# Redesigning an antibody against a bacterial zinc ribbon protein

The target is a putative zinc ribbon domain-containing protein from bacteria, and the binder is an antibody Fv.

Target sequence: MNCESCAIPMPKPEDHGAGDITNKYCKFCAPDGNLRNREEVRQGWIKALMRWEKISIQEAEKKVDEAMPKMPAWRDS

Starting design: VH: EVQLVESGGGLVQPGGSLRLSCAASGFTFGIYAIHWVRQSPGKGLEWVARIDTSSGDTRYADSVKGRFTISADTSKNTAYLQMNSLRAEDTAIYYCSRGDPFLDDVFDYWGQGTLVTVSS VL: DIQMTQSPILLSASVGDRVTITCRASQDVHNFLAWYQQRTNGSPRLLIYSTSRLQSGVPSRFSGSRSGTDFTLTISSLQPEDEADYYCQQNLSDPPTFGAGTKVEIK

Co-folded model of the target and the binder:
Amino acid sequence: MNCESCAIPMPKPEDHGAGDITNKYCKFCAPDGNLRNREEVRQGWIKALMRWEKISIQEAEKKVDEAMPKMPAWRDS
Amino acid sequence: EVQLVESGGGLVQPGGSLRLSCAASGFTFGIYAIHWVRQSPGKGLEWVARIDTSSGDTRYADSVKGRFTISADTSKNTAYLQMNSLRAEDTAIYYCSRGDPFLDDVFDYWGQGTLVTVSS
Amino acid sequence: DIQMTQSPILLSASVGDRVTITCRASQDVHNFLAWYQQRTNGSPRLLIYSTSRLQSGVPSRFSGSRSGTDFTLTISSLQPEDEADYYCQQNLSDPPTFGAGTKVEIK
């Protein structure tokens, strides 16, 4: 199952927000169980891509801004 | 109810060693990063080290690399800072802080701090 | 390292005044900027993250804004409990770095 906010895989209970396997959002997007606001998710996703893919902030922003509007949590906003 | 409590500070001679502890409670320890940040009159607030408690990944400030080691024991909800080869410029109040694992290096909760004095 | 330059170093104001503290980054940090409050004998407390986002439990009289590499913390109506040191901190680039602080005094 993948996070409906940022698409990260959530194979284990601890990958889900608040460790709750029924939460459709991951531990990053919903650390207390509740989905963060859109700008927090955007900035966190940018930072995660920069760290994981070793890419510039410009490249990360472009990728996030293309992907984020398509996610279930954000596509109607 | 998030709490971070530092301990282990004290007076130590140059070249000496000291181990700081950061006891955490009120949150799921394994999903946050723990940082050490120090504060001194000469340098103000200075980030020292980070541990990602889930992966064990660590980062250090250049000023402490090779001398300080951050670690965590998840069974005790405790992080540690082993400080070796201490110098006068390491004199500071040492805070542990909780780091947001997603926004990266945003310090949302801080302990009360523990004083380390390095003097002959 | 990214240097964070705060001004003023000391600010003296009356209860009810609008207070503005400035922080300049030595290079572009985008919106990766936080503000902390530290009262006398206290620990730092997060006020604002991501330039303008208010931390939970922080009064709405605090706000943050950005113009390029210049960041501003504003207290819309200064209260007695706002007497403290204030620090900015960038979290875009390693190492995370802090400004030298601004002391706000009630006169």

Every structure and outcome here is computed, and none has been confirmed by experiment. Binder residues are marked HC (heavy chain) or LC (light chain), unmarked residues belong to the target, and numbering runs sequentially along each chain.

The starting design sits on a largely helical surface. In CDR-H3, HC Phe102 nestles among target Phe28, Cys29, Arg36, Val41, Gly44 and Trp45, while nearby aspartates pair with Arg36, Lys47 and Arg51. The light chain lies along Glu40, Gln43, Lys47, Met50 and Ile57. Each mutant is compared with the parent sequence, meaning the best design so far.

1. HC Pro101Gly/Asp104Asn replaces a proline resting on Phe28 and an aspartate salt-bridged to Lys47 and Arg51. As far as predicted binding goes, the pair is detrimental. The new residues only graze the target, and HC Asp105 takes over the salt bridges. Lost packing and a floppier loop may be responsible, though the changes cannot be separated.

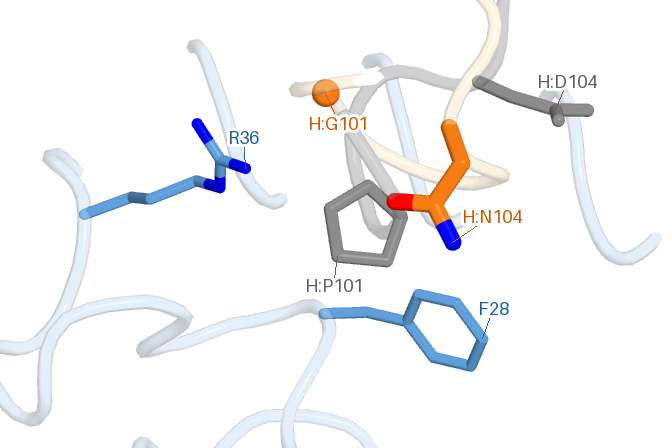
HC Pro101Gly/Asp104Asn near target Phe28 and Arg36, with the old binder overlaid on the new pose, old side chains gray, new ones orange and target residues blue. Throughout, dashed lines are the polar contacts of just the one model drawn; a bond that most other predictions lack is treated as absent in the text.

2. LC Arg53Ile alters a CDR-L2 residue that just brushes Asn37. Checked in silico, it looks like a wash, and the arginine stays. The isoleucine leans on Glu39, and LC His30 gains a hydrogen bond to Glu61, apparently with little net benefit.

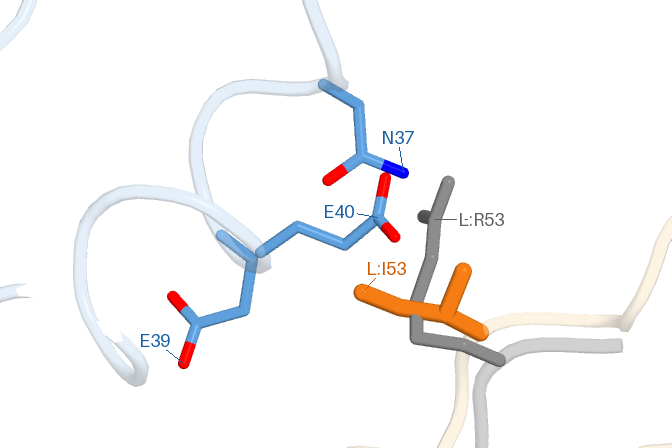
LC Arg53Ile with target Asn37, Glu39 and Glu40.

3. HC Phe107Leu/LC His30Arg changes a CDR-H3 residue with no lasting target contact and a CDR-L1 histidine touching Ile57. Carrying both, the binder is predicted to bind better, and it becomes the parent sequence. The arginine keeps Ile57 and adds a salt bridge to Glu61, although LC Phe32 loses Ile57. The charge pair is the likelier explanation, but the leucine, also out of contact, could help indirectly.

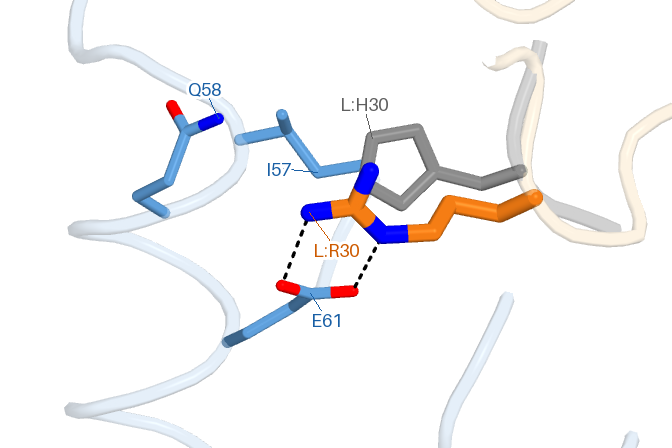
LC His30Arg with target Ile57, Gln58 and Glu61.

4. LC Phe32Tyr adds a hydroxyl to a CDR-L1 ring lying against Gln43 and Lys47. Modelled binding after this change is improved, so it is carried forward. Tyrosine preserves the packing and hydrogen-bonds to the Gln43 backbone, which probably secures an already well-placed ring.

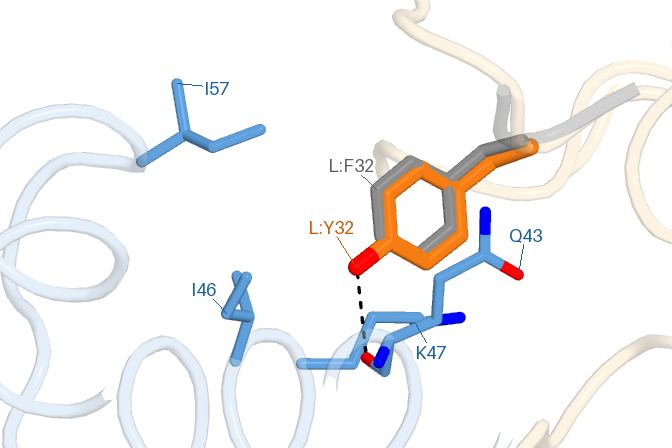
LC Phe32Tyr with target Gln43, Ile46, Lys47 and Ile57.

5. HC Asp100Trp/Asp105Trp replaces the CDR-H3 aspartates paired with Arg36 and Lys47, respectively. For predicted binding, this is severely detrimental, and the mutant is dropped. It has no reliable placement on the target, so its contacts cannot be read. Plausibly, two bulky rings both remove the charge complementarity and crowd the loop.

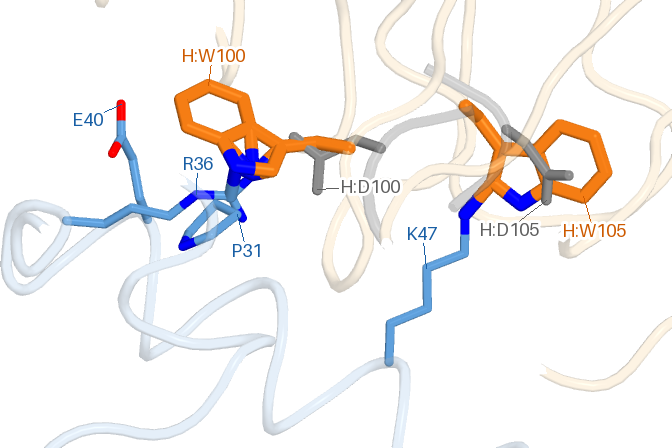
HC Asp100Trp/Asp105Trp with target Pro31, Arg36, Glu40 and Lys47.

6. HC Asp104Ile/LC Asn91Asp changes the aspartate bridging Lys47 and Arg51, plus a CDR-L3 residue whose backbone bonds to Lys47. In silico, this looks like an upgrade, and both changes join the parent sequence. The isoleucine lies against Arg51, while LC Asp91 keeps the backbone bond. HC Phe102 gains contact with Ala48 and a backbone hydrogen bond to Arg51, and HC Leu103 reaches Gly44. The loop seems to seat more snugly, perhaps while the new light-chain acid makes up for the lost charge.

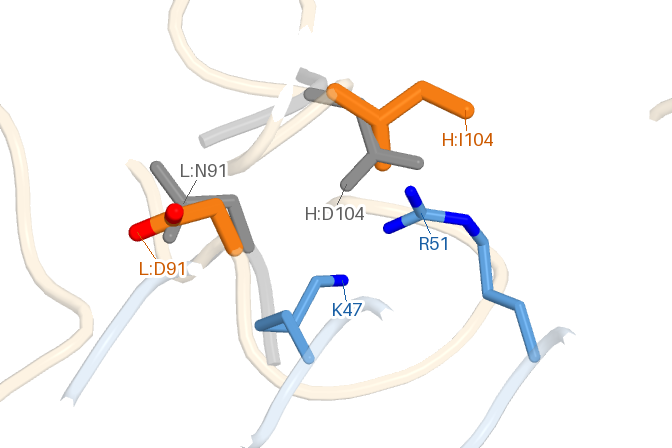
HC Asp104Ile/LC Asn91Asp with target Lys47 and Arg51.

7. LC Leu92Met swaps a CDR-L3 leucine that touches Met50 and Ile57 and bonds to Lys47 through its backbone. The mutant is expected to bind like the parent sequence and is not kept. Methionine holds on to Lys47 and Ile57 but not Met50, suggesting some tolerance for hydrophobic shape here.

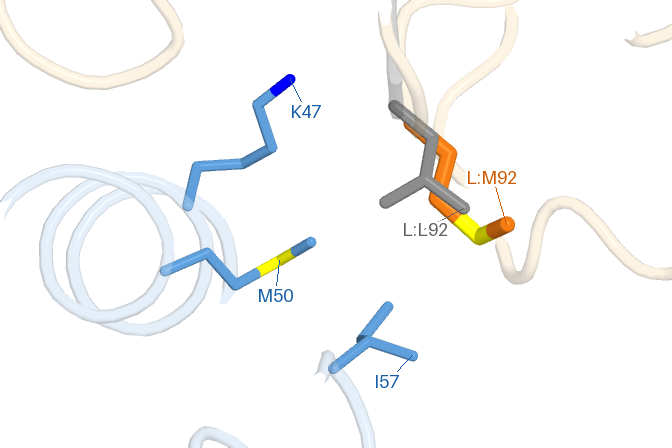
LC Leu92Met with target Lys47, Met50 and Ile57.

8. HC Ile31Arg puts a charge where CDR-H1 rests on Lys27. Computed binding is essentially unchanged, so isoleucine stays. The arginine instead touches Ala18 and hydrogen-bonds to the backbones of Glu14 and His16. The cost of desolvating and ordering a long side chain may cancel these gains.

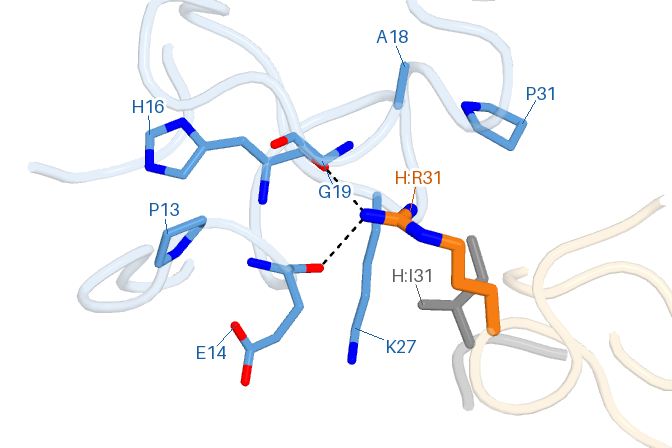
HC Ile31Arg with target residues including Glu14, His16, Ala18 and Lys27.

9. HC Ile31Phe/Leu103Tyr brings aromatic rings to the Lys27 contact and to the CDR-H3 position against Gln43 and Gly44. Where binding is concerned, the predicted effect is detrimental. The phenylalanine adds Glu14, while the tyrosine adds packing and a hydrogen bond at Glu40. These richer contacts do not explain the decline.

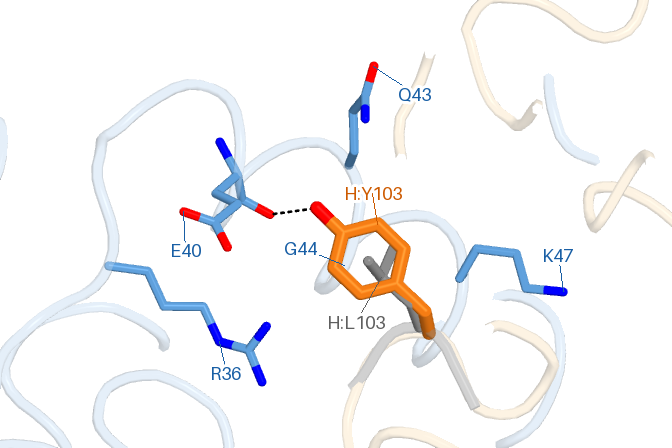
HC Leu103Tyr with target Arg36, Glu40, Gln43, Gly44 and Lys47.

10. HC Pro101Ile/Leu103Tyr combines that tyrosine with replacement of the proline on Phe28. By computation, it looks like a downgrade. The isoleucine touches Lys27 and Phe28, and the tyrosine again bonds to the Glu40 backbone, but LC Arg53 loses its salt bridge to Glu40 and LC Leu92 its bond to Lys47. Tyrosine is the shared suspect in this mutant and the previous one, though neither tests it alone.

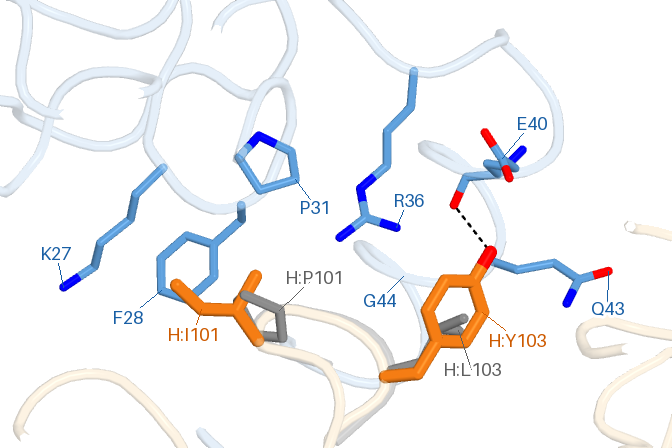
HC Pro101Ile/Leu103Tyr with target residues including Lys27, Phe28, Glu40 and Gln43.

11. HC Ile104Asp/LC Arg53His restores the aspartate beside Arg51 and replaces an arginine now bonded to Asn37 and Glu40. With these changes, the binder is predicted to bind worse than the parent sequence. Salt bridges to Lys47 and Arg51 return, but HC Phe102 loses Ala48 and its backbone bond to Arg51, and the histidine rests on Glu39. This fits isoleucine helping to seat the loop, although losing LC Arg53 may also matter.

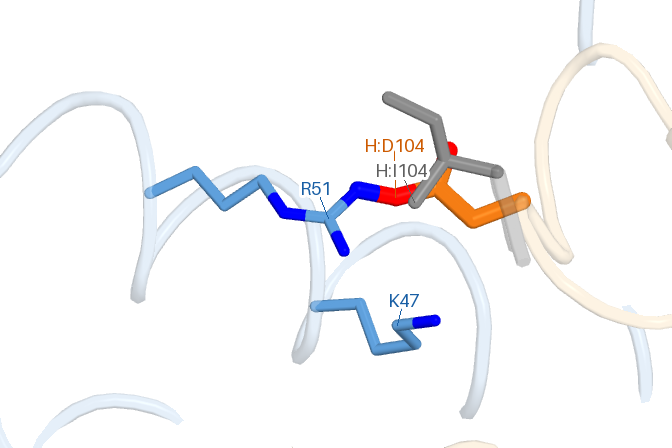
HC Ile104Asp with target Lys47 and Arg51.

12. HC Ile31Asn/Phe102Met changes the Lys27 contact and the ring surrounded by Cys6, Phe28, Cys29, Val41, Gly44, Trp45 and Ala48. As far as modelled binding goes, the pair is neutral, and it is not adopted. Asparagine still touches Lys27. Methionine gives up Cys6, Ala48 and the Arg51 bond but picks up Arg36, so a flexible hydrophobe seems able to fill much of this pocket.

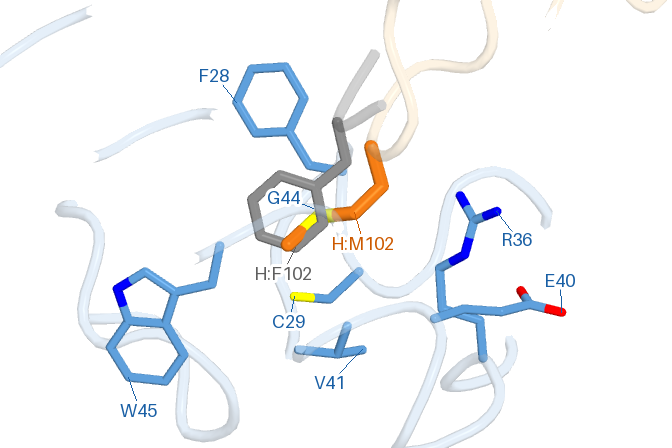
HC Phe102Met with target residues including Phe28, Cys29, Val41 and Trp45.

13. HC Phe102Met/LC Tyr32Arg pairs the same pocket change with replacement of the tyrosine on Gln43 and Lys47. Checked in silico, this looks like a step down. The arginine keeps the bond to the Gln43 backbone but puts positive charge beside Lys47, and HC Ile104 loses Arg51. Since the methionine was tolerated in mutant 12, the arginine is the likelier cause.

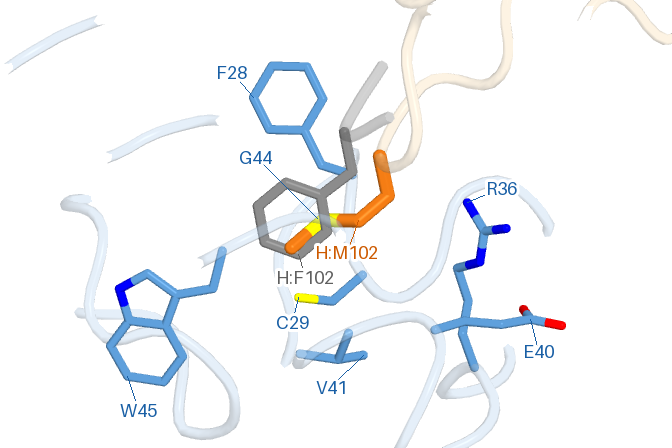
HC Phe102Met with target residues including Phe28, Arg36, Gly44 and Trp45.

14. LC Ser50Arg enlarges a CDR-L2 serine that hydrogen-bonds to Gln43. Carrying it, the binder is expected to bind far worse than the parent sequence. The arginine presses against Glu40 and Gln43 without that bond, and LC Tyr49 loses its packing on Glu40. There is probably too little room for it, even with an acid nearby.

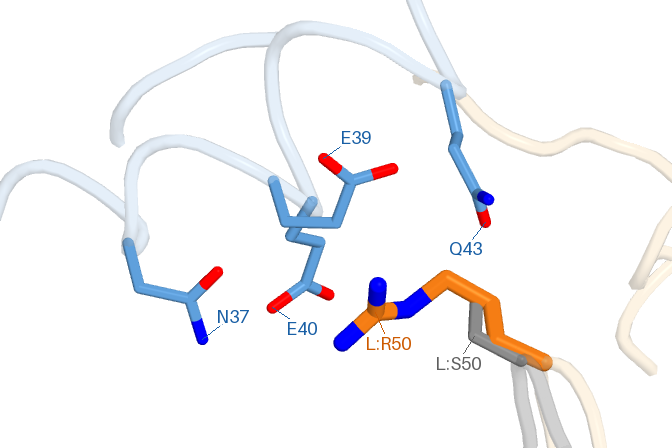
LC Ser50Arg with target Asn37, Glu39, Glu40 and Gln43.

15. LC Tyr49Lys replaces a framework tyrosine that lies against Glu40 and hydrogen-bonds to it. Predicted binding afterward is about the same, and tyrosine is retained. Lysine forms a salt bridge with Glu40, apparently an even trade.

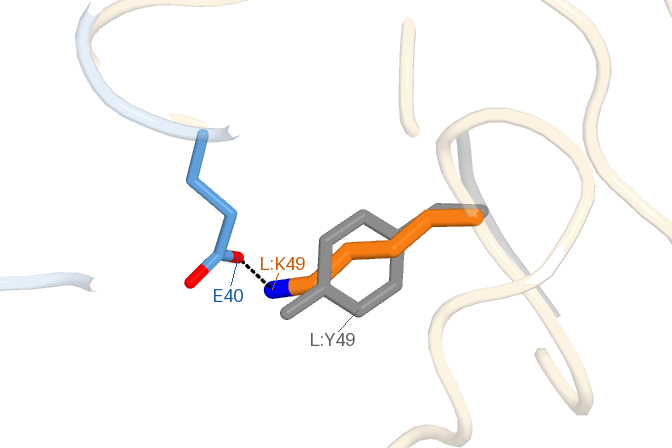
LC Tyr49Lys with target Glu40.

16. LC Tyr32Thr shortens the side chain that spans Gln43 and Lys47. For binding, the change is computed to be detrimental. Threonine makes no consistent contact, Lys47 switches its salt bridge from HC Asp105 to LC Asp91, and CDR-H3 loses contacts at Gly44 and Arg51. The ring may therefore also help organize the neighboring loop.

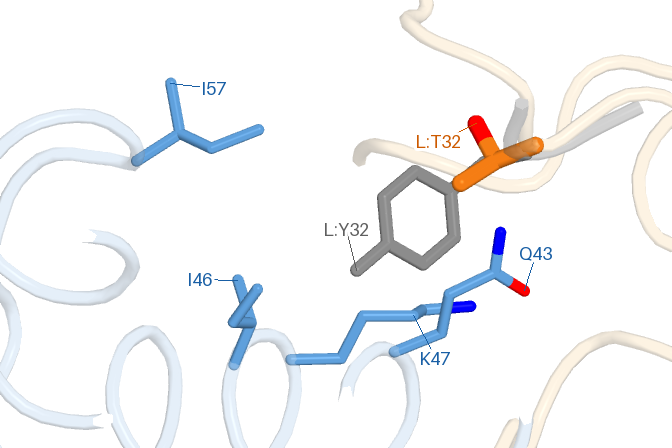
LC Tyr32Thr with target Gln43, Ile46, Lys47 and Ile57.

The best design is mutant 6, which carries HC Asp104Ile/Phe107Leu and LC His30Arg/Phe32Tyr/Asn91Asp. Its interface is confidently modelled, and it is predicted to bind far better than the start.

Final design: VH: EVQLVESGGGLVQPGGSLRLSCAASGFTFGIYAIHWVRQSPGKGLEWVARIDTSSGDTRYADSVKGRFTISADTSKNTAYLQMNSLRAEDTAIYYCSRGDPFLIDVLDYWGQGTLVTVSS VL: DIQMTQSPILLSASVGDRVTITCRASQDVRNYLAWYQQRTNGSPRLLIYSTSRLQSGVPSRFSGSRSGTDFTLTISSLQPEDEADYYCQQDLSDPPTFGAGTKVEIK

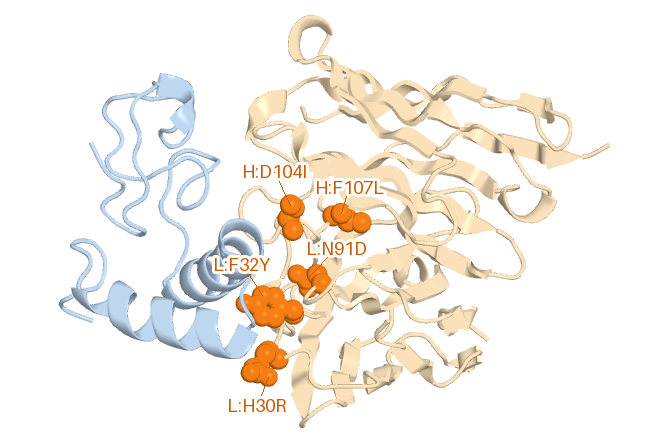
The final complex, with the target pale blue, the binder pale orange and side chains that differ from the start as orange spheres.

So what does this target want? The predictions favor a hydrophobic CDR-H3 tip flanked by acids. HC Phe102 fills the pocket around Phe28, Val41 and Trp45, where methionine also seems acceptable, with HC Pro101, HC Leu103 and HC Ile104 packing alongside. HC Asp100 and HC Asp105 meet the charges of Arg36 and Lys47.

On the light chain, they favor tyrosine at LC 32, the only improvement shown by a single change, and a small hydrogen-bonding residue at LC 50. Arginine at LC 30 and aspartate at LC 91 belong to the best design, though each arrived with another change. There is more freedom at HC 31, at LC 92 (leucine or methionine) and at LC 49 (tyrosine or lysine facing Glu40).

The predictions argue most strongly against bulky rings in place of both flanking aspartates, and against arginine at LC 50. They also disfavor a short side chain at LC 32 and, less certainly, a positive charge there, tyrosine at HC 103 or loss of HC Pro101. At this site, extra contacts seem to help only when the existing fit is preserved.